The binder covers a broad, largely greasy surface on the target, a calcineurin B-like protein from flowering plants, one of a family of calcium sensors that regulate partner kinases. The target's side chains F57, L61, F71, F99, L136 and I152 line much of this surface. Around its rim lie more polar or charged residues, among them the target's R67, E139, S140, K158 and K185.

Target sequence: MGCVFVKQVKHTPGYEDPVVLASETAFTVSEVEVLYELFKKISHLIIKDGLIHKEEFQLALFKNSNRHNLFADRVFDLFDVKRNGVIEFGEFVRSLSVFHPNTQQEEKIRFVFRLYDLRSTGYIEKEELKEMVIALLSESDLCLSDDVVEIIVDQTFKLADSNDDGRIDPVEWKDFVKKNPSLLKNMTLPYLK

The binder is an 80-residue helical miniprotein. In the starting design, helix 4 supplied most of the contacts: its Y61, L64, L68, I69, Y72, F73, L76 and F77 all lay against the target. Helix 3 reached the target's E139 and S140 through R38, while E13 and D14 near the end of helix 1 paired with the target's K185.

Starting binder sequence: MKKIVRSLKDIFEDDDEYFEILEDVIEESEKDDDDDDRRFLRILLKRILERIEENNNEEDYAKLAQYLIGIYFAFLFASI

Backbone model:
């Protein structure tokens, strides 16, 4: 009696079982399976190796890979938990879990804090907020004078209770966000509502 | 544009004046049959900023950075 080879189902490199991912996130198994189809779509936009490269991520986000975009770069870096230059399926699902309706507000607050903390100092610096505001506006081809950008930054810091030291710590950020709850509403995946 | 309208309305739901601006820009976008997200955002943001400048409301400048983040998350999720 000879050995019989059983064909394996081919998945992307680093594929993880949707049951495992659902147990570790706010997603159901069915939702994780939907996310896998989306992941495959994004990962095949440019380089067909089954992984999301930065260029594919930017194209999916903004439909234009020719522009420098600090916001998209920052979101990509936060999703790339392993720091290996690509987003694997497991990282994609776990990172998107932050935006699930059932995910704790404090987790969402920490995500945005990390988004602004460009230099990983544990603080949001005035210059980091300024850099992000400029980047977000430039994505819409809107260039504001430095004076207007400075007003936006200065008024934000005035309200965040930083005592004008040019930095916002995580506690000050949490208090500021709780006073401005619309930010938290925006951090929820709309197809899950 | 329909995919993100609910999320965009949620962003401005507590700010009637800016909510009205959003509704105007949505309506104009539908008339132009223009599905250019970048152009839509530029028009929306320009009008919101102009209104903030007219009102000279310091608190609303602080809100602009948060609107920007929220708007781009809404677009991200509509694209995914």
């Amino acid at each position: 009696m000879g050995c019989v080879f059983v064909k394996q189902v081919k998945h992307t490199p680093g594929y993880e079982d949707p049951v495992v991912l659902a147990s570790e996130t706010a997603f159901t198994v069915s939702e994780v399976e939907v996310l896998y189809e989306l992941f495959k779509k994004i990962s095949h936009l440019i380089i067909k190796d089954g992984l999301i490269h930065k260029e594919e991520f930017q194209l999916a986000l903004f439909k234009n890979s020719n522009r420098h975009n600090l916001f998209a770069d920052r979101v990509f870096d936060l999703f790339d938990v392993k720091r290996n230059g690509v987003i694997e399926f497991g990282e994609f699902v776990r990172s998107l879990s932050v935006f699930h309706p059932n995910t704790q507000q404090e987790e969402k607050i920490r995500f945005v804090f990390r988004l602004y903390d460009l230099r990983s100092t544990g603080y949001i610096e005035k210059e980091e907020l300024k850099e992000m505001v400029i980047a977000l506006l430039s994505e819409s081809d809107l260039c504001l004078s430095d004076d207007v950008v400075e007003i936006i930054v200065d008024q934000t810091f005035k309200l965040a209770d930083s005592n004008d030291d040019g930095r916002i710590d995580p506690v000050e950020w949490k208090d500021f966000v709780k006073k401005n709850p619309s930010l938290l509403k925006n951090m929820t995946l709309p197809y899950l509502k | 544009m329909k995919k993100i309208v609910r999320s965009l309305k949620d962003i401005f739901e507590d700010d009637d004046e800016y909510f009205e601006i959003l509704e105007d820009v949505i309506e104009e976008s539908e008339k132009d049959d223009d599905d250019d997200d970048r152009r839509f955002l530029r028009i929306l943001l320009k009008r919101i900023l102009e209104r903030i400048e007219e009102n000279n409301n310091e608190e609303d400048y602080a809100k602009l950075a948060q609107y920007l983040i929220g708007i781009y998350f809404a677009f991200l999720f509509a694209s995914i």

All structures and binding effects described here were computed, not measured. Each mutant is compared with the parent, meaning the running best at that point; the first parent was the starting design.

Mutant 1: L76F

The substitution L76F, in helix 4, is predicted to leave binding essentially unchanged. In the parent, L76 sat against the target's L61. The phenylalanine kept that contact and added the target's F57, while Q66 of the binder came to touch the target's N180. A larger aromatic ring suits greasy neighbors such as these, but the extra contact brought no visible gain. The parent was kept.

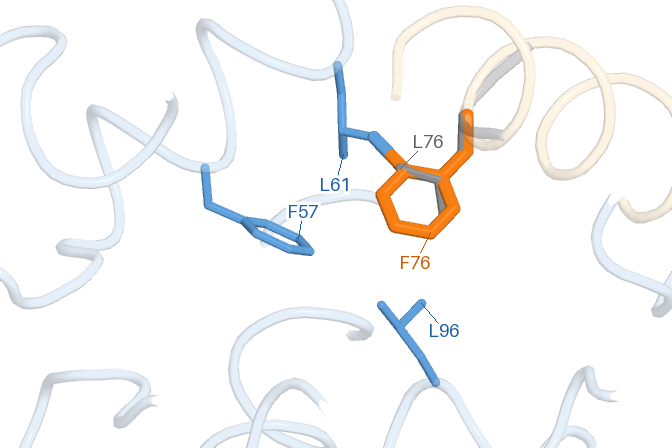
Close-up of L76F, with the old side chain in gray, the new one in orange and the target's F57, L61 and L96 in blue. Throughout, dashed lines are the polar contacts of just the one model drawn; the discussion ignores those that don't recur across predictions.

Mutant 2: F77Q and S79V

This mutant combined F77Q and S79V, both near the end of helix 4. The modelled interface neither improved nor deteriorated to any clear degree. F77 had lain against the target's F99, T188, L189 and P190; Q77 kept only P190 and gained a hydrogen bond to the backbone of T188. V79 settled on the target's A60 and L61, which S79 had only grazed. The new greasy contact may have offset the lost aromatic one, though the pair cannot be separated. Neither substitution was carried forward.

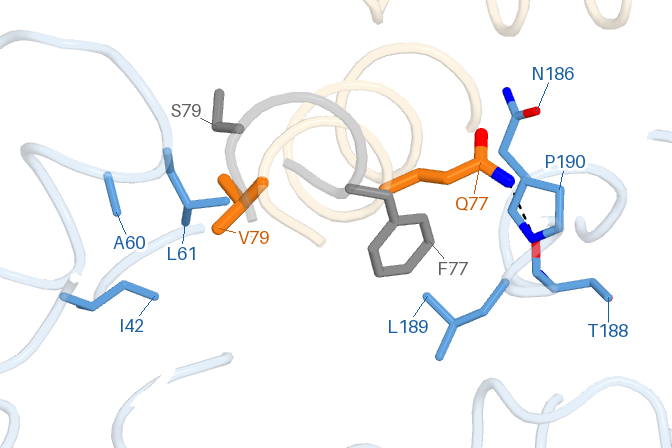
Close-up of F77Q and S79V beside the target's I42, A60, L61, N186, T188, L189 and P190.

Mutant 3: L49F and I80V

L49F in helix 3 was paired with I80V in the C-terminal loop, and together they are predicted to diminish binding. F49 held the target's L144, as L49 had, and also reached V148. V80 kept the target's L38 and added Y191. Elsewhere, R38 no longer rested on the target's S140, nor F77 on T188. Both new side chains were still greasy, so polarity is not the issue; the altered sizes may have disturbed the fit, but the contacts do not say which change mattered. The parent stayed in place.

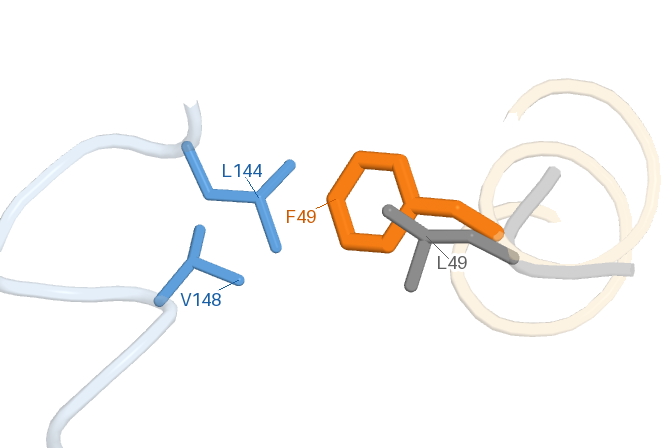
Close-up of L49F beside the target's L144 and V148.

Mutant 4: Y72E

Y72E, a single substitution in the middle of helix 4, is predicted to boost binding. Y72 had touched the target's F62, F71, L136 and E139, with hydrogen bonds to S140 and to the backbone of L136 and S140. E72 gave up much of this, keeping F71 and L136 and forming a hydrogen bond to the target's Y116. The charged side chain may have gained from that polar partner, although a count of contacts alone would not have foretold the improvement. This mutant became the parent, and Y72E was carried forward.

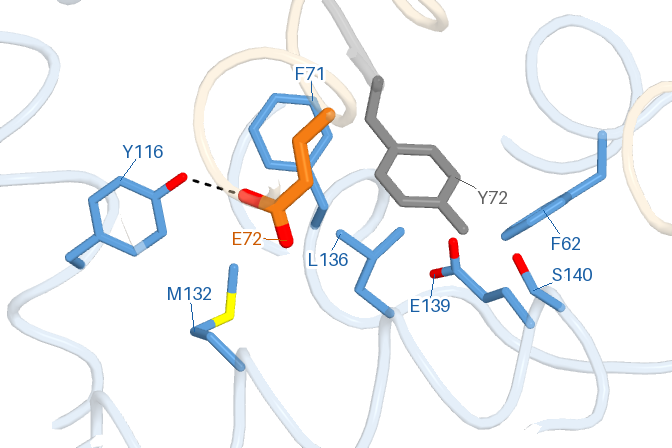
Close-up of Y72E beside the target's F62, F71, Y116, M132, L136, E139 and S140.

Mutant 5: I11Y and A65Y

Tyrosine replaced I11 in helix 1 and A65 in helix 4. With I11Y and A65Y together, the modelled interface deteriorated. Y11 rested more firmly on the target's N186, and Y65 spread from T156 to the target's L129 and V133 as well. Meanwhile Q66 lost the target's F176, R42 lost D141, and the side chain of R38 switched its hydrogen bond from the backbone of E139 to that of F62. A tyrosine is far bulkier than an alanine, and making room for it may have cost these neighboring contacts. The parent was retained.

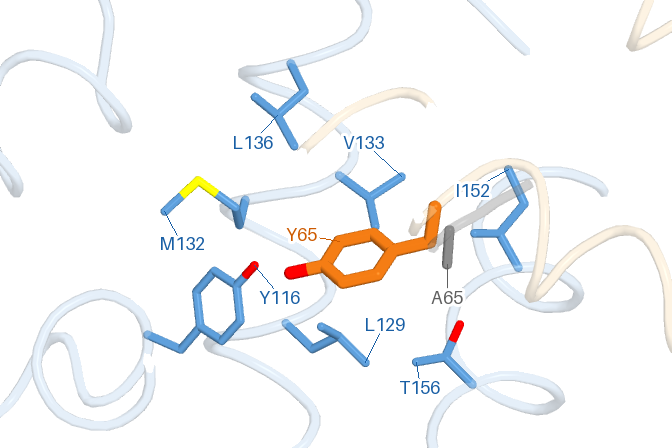
Close-up of A65Y beside the target's Y116, L129, M132, V133, L136, I152 and T156.

Mutant 6: L76F and I80E

Here L76F returned, this time with I80E in the C-terminal loop. The pair is predicted to diminish binding severely. F76 kept the target's L61, F71 and V75 and added F57. I80, by contrast, had nestled against the target's L38, L96 and L189, and E80 made only marginal contact there. A negative charge is poorly suited to such greasy surroundings, which is a likely reason for the loss, since L76F alone had been neutral in the starting design. Neither substitution was kept.

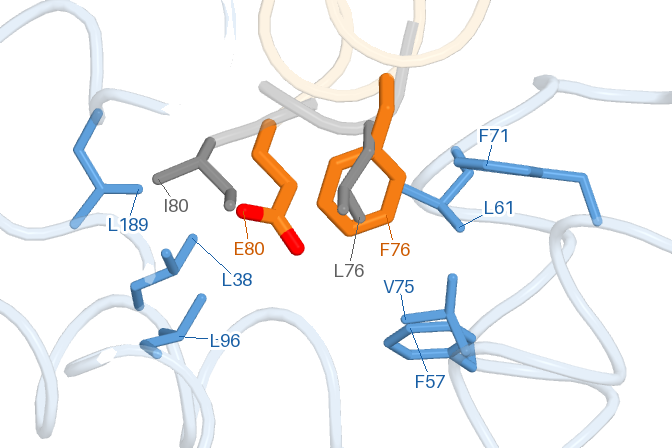
Close-up of L76F and I80E beside the target's L38, F57, L61, F71, V75, L96 and L189.

Mutant 7: E13Q

E13Q, near the end of helix 1, is predicted to have almost no effect on binding. E13 had formed a salt bridge with the target's K185. Glutamine is similar in size but uncharged, and Q13 made only slight contact with the same lysine. This salt bridge therefore seems to have contributed little in the model. The parent was unchanged.

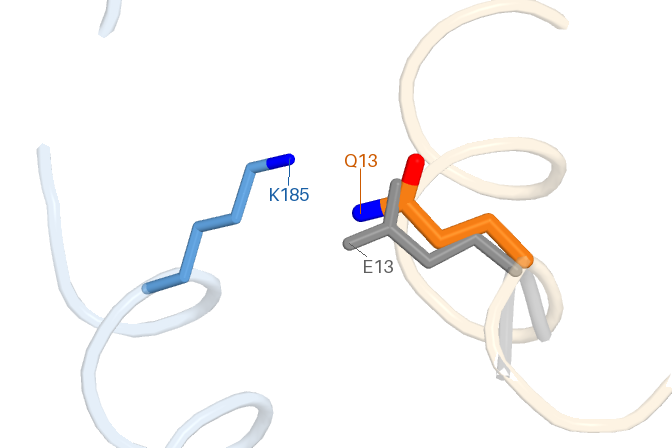
Close-up of E13Q beside the target's K185.

Mutant 8: E72V

E72V changed the position already altered in the parent, and the modelled interface deteriorated sharply. V72 still lay against the target's F71 and L136, but the hydrogen bond from E72 to the target's Y116 was gone. L64 also lost the target's I152, and F73 lost V112. As this was the only substitution, the loss can be assigned to it: valine offers neither charge nor polarity, and greasy contact alone apparently did not make up for that. E72 remained in the parent.

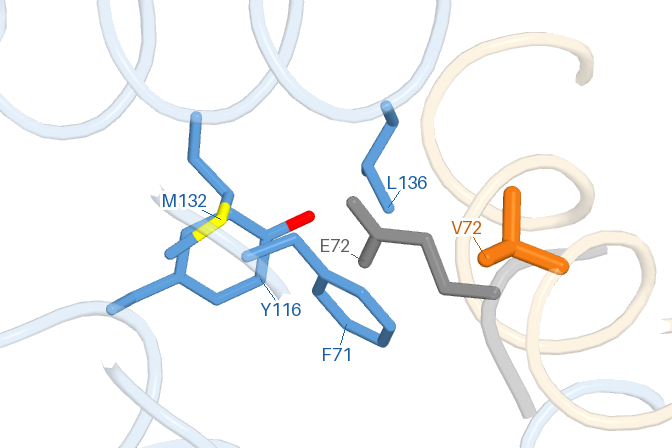
Close-up of E72V beside the target's F71, Y116, M132 and L136.

Mutant 9: D10G and R38Q

D10G in helix 1 and R38Q in helix 3 each removed a charged side chain. Together they are predicted to diminish binding. D10 had paired with the target's K185, which G10 scarcely reached. R38 had leaned on the target's E139 and S140; Q38 kept the hydrogen bond to the backbone of E139 but lost that packing. Losing a positive charge beside the acidic E139 is a plausible cause, though D10G may have contributed. Both substitutions were dropped.

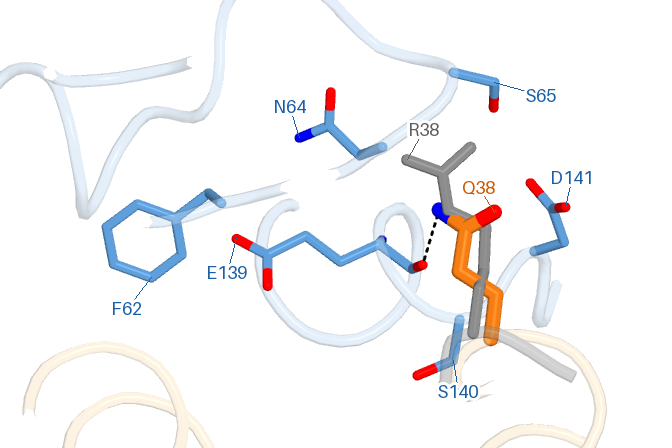
Close-up of R38Q beside the target's F62, N64, S65, E139, S140 and D141.

Mutant 10: I69G and F73S

I69G and F73S replaced two neighboring greasy side chains in helix 4. The modelled interface deteriorated. I69 had sat against the target's Y116 and L183, whereas G69 had no side chain to offer and made only faint contact. F73 had covered the target's F71, F99, V112 and M187; S73 instead touched N186 and formed a hydrogen bond to its backbone. That one polar contact probably could not replace so much greasy surface. The parent was kept.

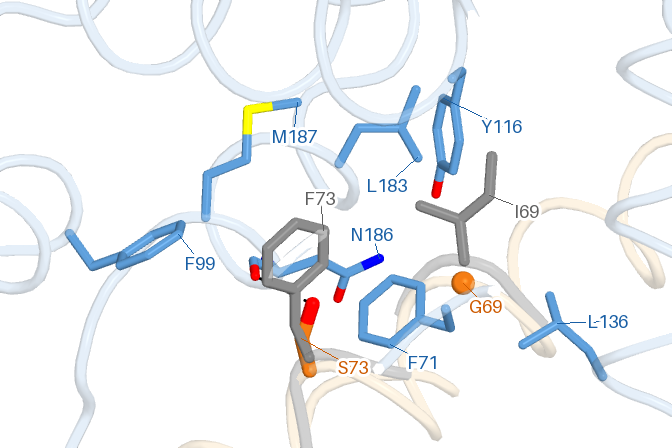
Close-up of F73S and I69G beside the target's F71, F99, Y116, L136, L183, N186 and M187.

Mutant 11: L41H and F73T

L41H in helix 3 came with F73T in helix 4, and the two are predicted to diminish binding. H41, like L41, did little more than brush the target's S140. T73 held on to the target's M187 but lost F71, F99 and V112. K3 of the binder gained contacts with the target's N186, while E13 lost its salt bridge with K185 and R38 let go of E139. The shrinkage at position 73 is the likelier cause, since a small, partly polar threonine cannot fill the space of a phenylalanine. Neither substitution was adopted.

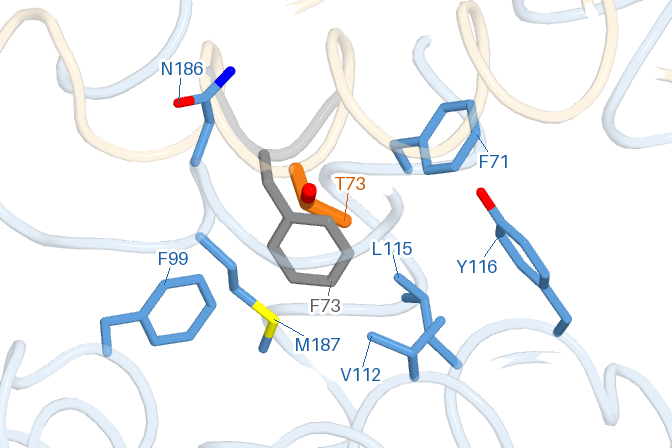
Close-up of F73T beside the target's F71, F99, V112, L115, Y116, N186 and M187.

Mutant 12: L41R and L76F

L41R in helix 3 and L76F in helix 4 were introduced together, and the modelled interface improved. R41 lay along the target's E139 and S140, where L41 had scarcely made contact. F76 kept the target's L61 and exchanged F71 and V75 for F57 and F62. R38 also gained a hydrogen bond to the backbone of S138. A positive charge beside the acidic E139 offers a sensible explanation, but the share due to each substitution is unknown. Both were carried forward, joining Y72E in the new parent.

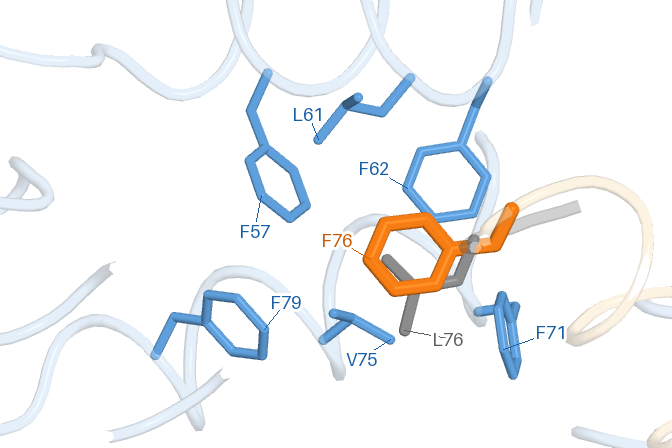
Close-up of L76F beside the target's F57, L61, F62, F71, V75 and F79.

Mutant 13: I69K

I69K, in helix 4, is predicted to diminish binding. I69 had rested on the target's F71, Y116 and L136. K69 kept Y116, took up V112 and made a hydrogen bond to the backbone of L183, but F71 and L136 were lost. R41 also came away from the target's S140, and L49 from V148. A charged side chain is probably costly among such greasy residues, even with a hydrogen bond in return. Isoleucine stayed at this position.

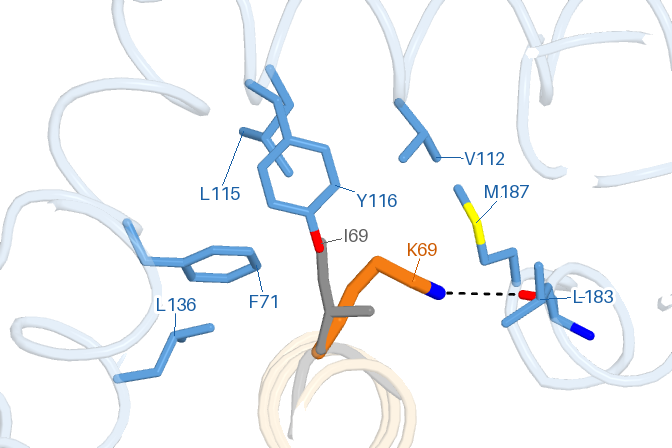
Close-up of I69K beside the target's F71, V112, L115, Y116, L136, L183 and M187.

Mutant 14: D60A and E72Q

D60A and E72Q, both in helix 4, removed two negative charges. The modelled interface deteriorated. Position 60 had no steady target contact before or after. In this parent, E72 lay near the target's E139, a pairing of like charges, and touched F71 and L136; Q72 kept all three neighbors without the charge. Relieving that apparent repulsion brought no benefit, and the contacts do not explain why. The parent kept both acids.

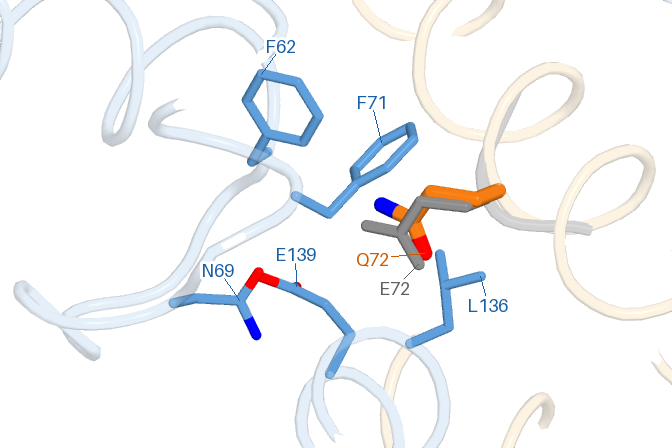
Close-up of E72Q beside the target's F62, N69, F71, L136 and E139.

Mutant 15: E53D

With E53D, in helix 3, predicted binding held steady. E53 had only skimmed the target's V148, and the shorter aspartate had no steady contact at all. L49 lost the target's V148 and I69 lost L136, yet neither loss registered in the outcome. Position 53 appears to sit at the margin of the interface. The substitution was not carried forward.

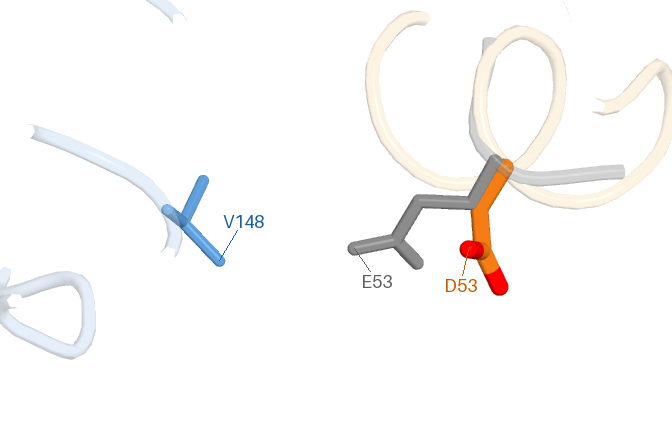
Close-up of E53D beside the target's V148.

Mutant 16: E59Q and L68F

E59Q and L68F, both in helix 4, are together predicted to diminish binding. Q59 lost the slight touch that E59 had on the target's Q155 and L159. L68 had rested on the target's L136 and L137; F68 kept L136 but traded L137 for V133. R38 also lost its contact with the target's E139 and its hydrogen bond to the backbone of S138. The larger ring may have fitted less well than leucine, though the two substitutions were not tested apart. The parent was unaffected.

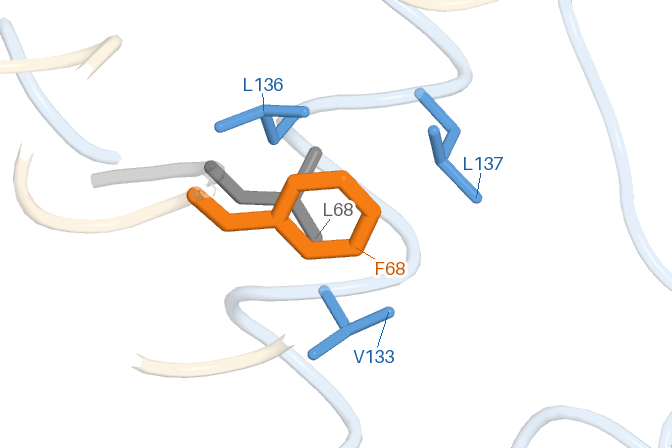
Close-up of L68F beside the target's V133, L136 and L137.

Mutant 17: E58P and K63H

E58P and K63H fell in the first part of helix 4, and with them the modelled interface deteriorated. P58 still touched the target's Q155, as E58 had, and H63 gained a glancing contact with N180. The losses lay elsewhere: R41 left the target's S140, L49 left V148 and F73 left V112. Proline removed a negative charge at position 58, but the direct contacts barely changed and do not account for the result. Both substitutions were discarded.

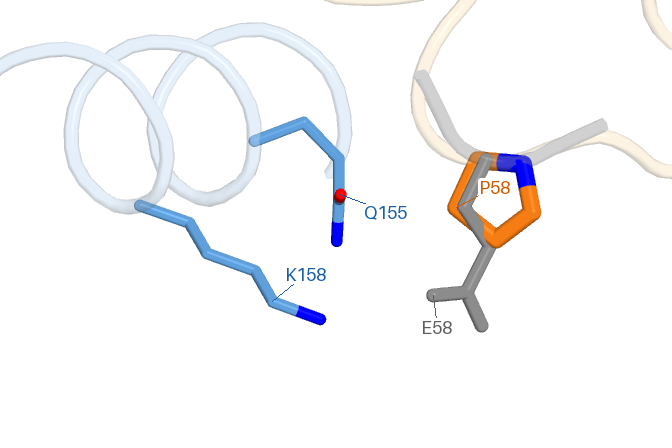
Close-up of E58P beside the target's Q155 and K158.

Mutant 18: Q66L and E72V

Q66L and E72V, again in helix 4, were combined, and the pair is predicted to diminish binding severely. L66 made broader contact than Q66, extending from the target's F176 to W173, V177, N180 and L183. V72 kept the target's F71 and L136 but lost E139. The outcome matches the earlier large loss with E72V alone, so removing the acid is the likelier cause, and whether Q66L helped or hurt is hidden. The parent remained the one set by mutant 12.

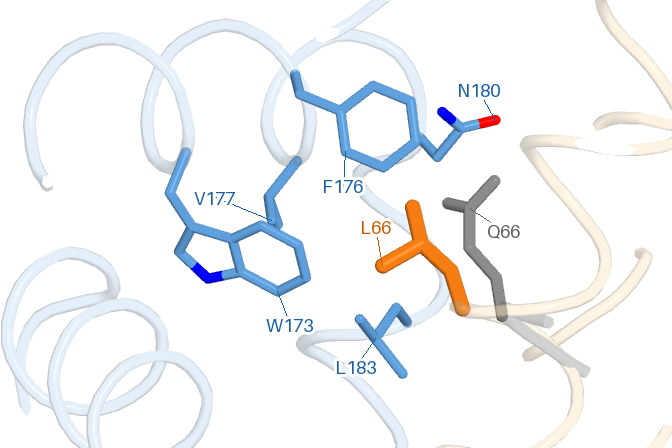
Close-up of Q66L beside the target's W173, F176, V177, N180 and L183.

The best design overall was therefore mutant 12, which carries L41R, Y72E and L76F. It is predicted to bind far better than the starting design.

Final binder sequence: MKKIVRSLKDIFEDDDEYFEILEDVIEESEKDDDDDDRRFRRILLKRILERIEENNNEEDYAKLAQYLIGIEFAFFFASI

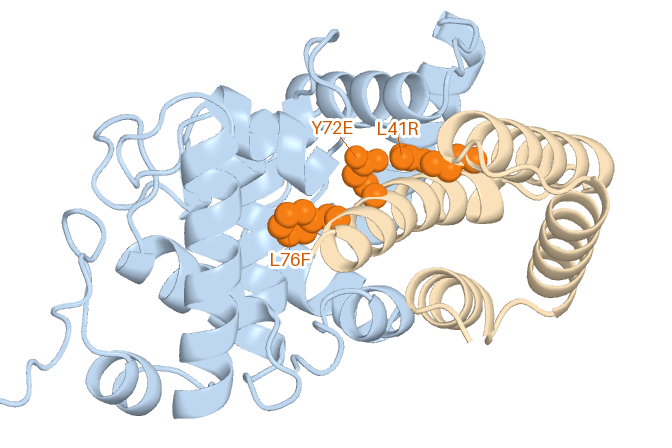
The whole final complex, with the target in pale blue, the binder in pale orange and the side chains that differ from the start shown as orange spheres.

What the target wants from a binder, as far as these predictions go, is a greasy helix with well-placed charges. The center of helix 4 carries the interface. At position 69 the predictions favor isoleucine, facing the target's F71, Y116 and L136: lysine alone was worse, and glycine was worse in a pair. At position 73 they favor phenylalanine against F71, F99, V112 and M187, since serine and threonine both appeared in weaker pairs. Position 80 seems to need a greasy side chain near the target's L38 and L189, with a negative charge best avoided. Leucine at position 68 is also favored, though less surely.

Position 72 is the exception within this greasy stretch. Glutamate was predicted to be better than tyrosine and much better than valine, and glutamine did not match it in a pair. Its contacts only partly explain this, so the preference is firmer than the reason.

On helix 3, the predictions favor arginine at positions 38 and 41, close to the target's acidic E139. The evidence is shared in both cases, with D10G for the loss of R38 and with L76F for the gain of R41. Phenylalanine at position 76 is compatible with the best design, but alone it made no difference in the starting one.

Some positions matter less. Removing the charge of E13 or shortening E53 changed little, as did the F77Q and S79V pair. Extra bulk deserves caution: tyrosine at 65 and phenylalanine at 49 or 68 widened or shifted contacts, yet each belonged to a weaker pair. More contact, in these models, did not reliably mean better predicted binding.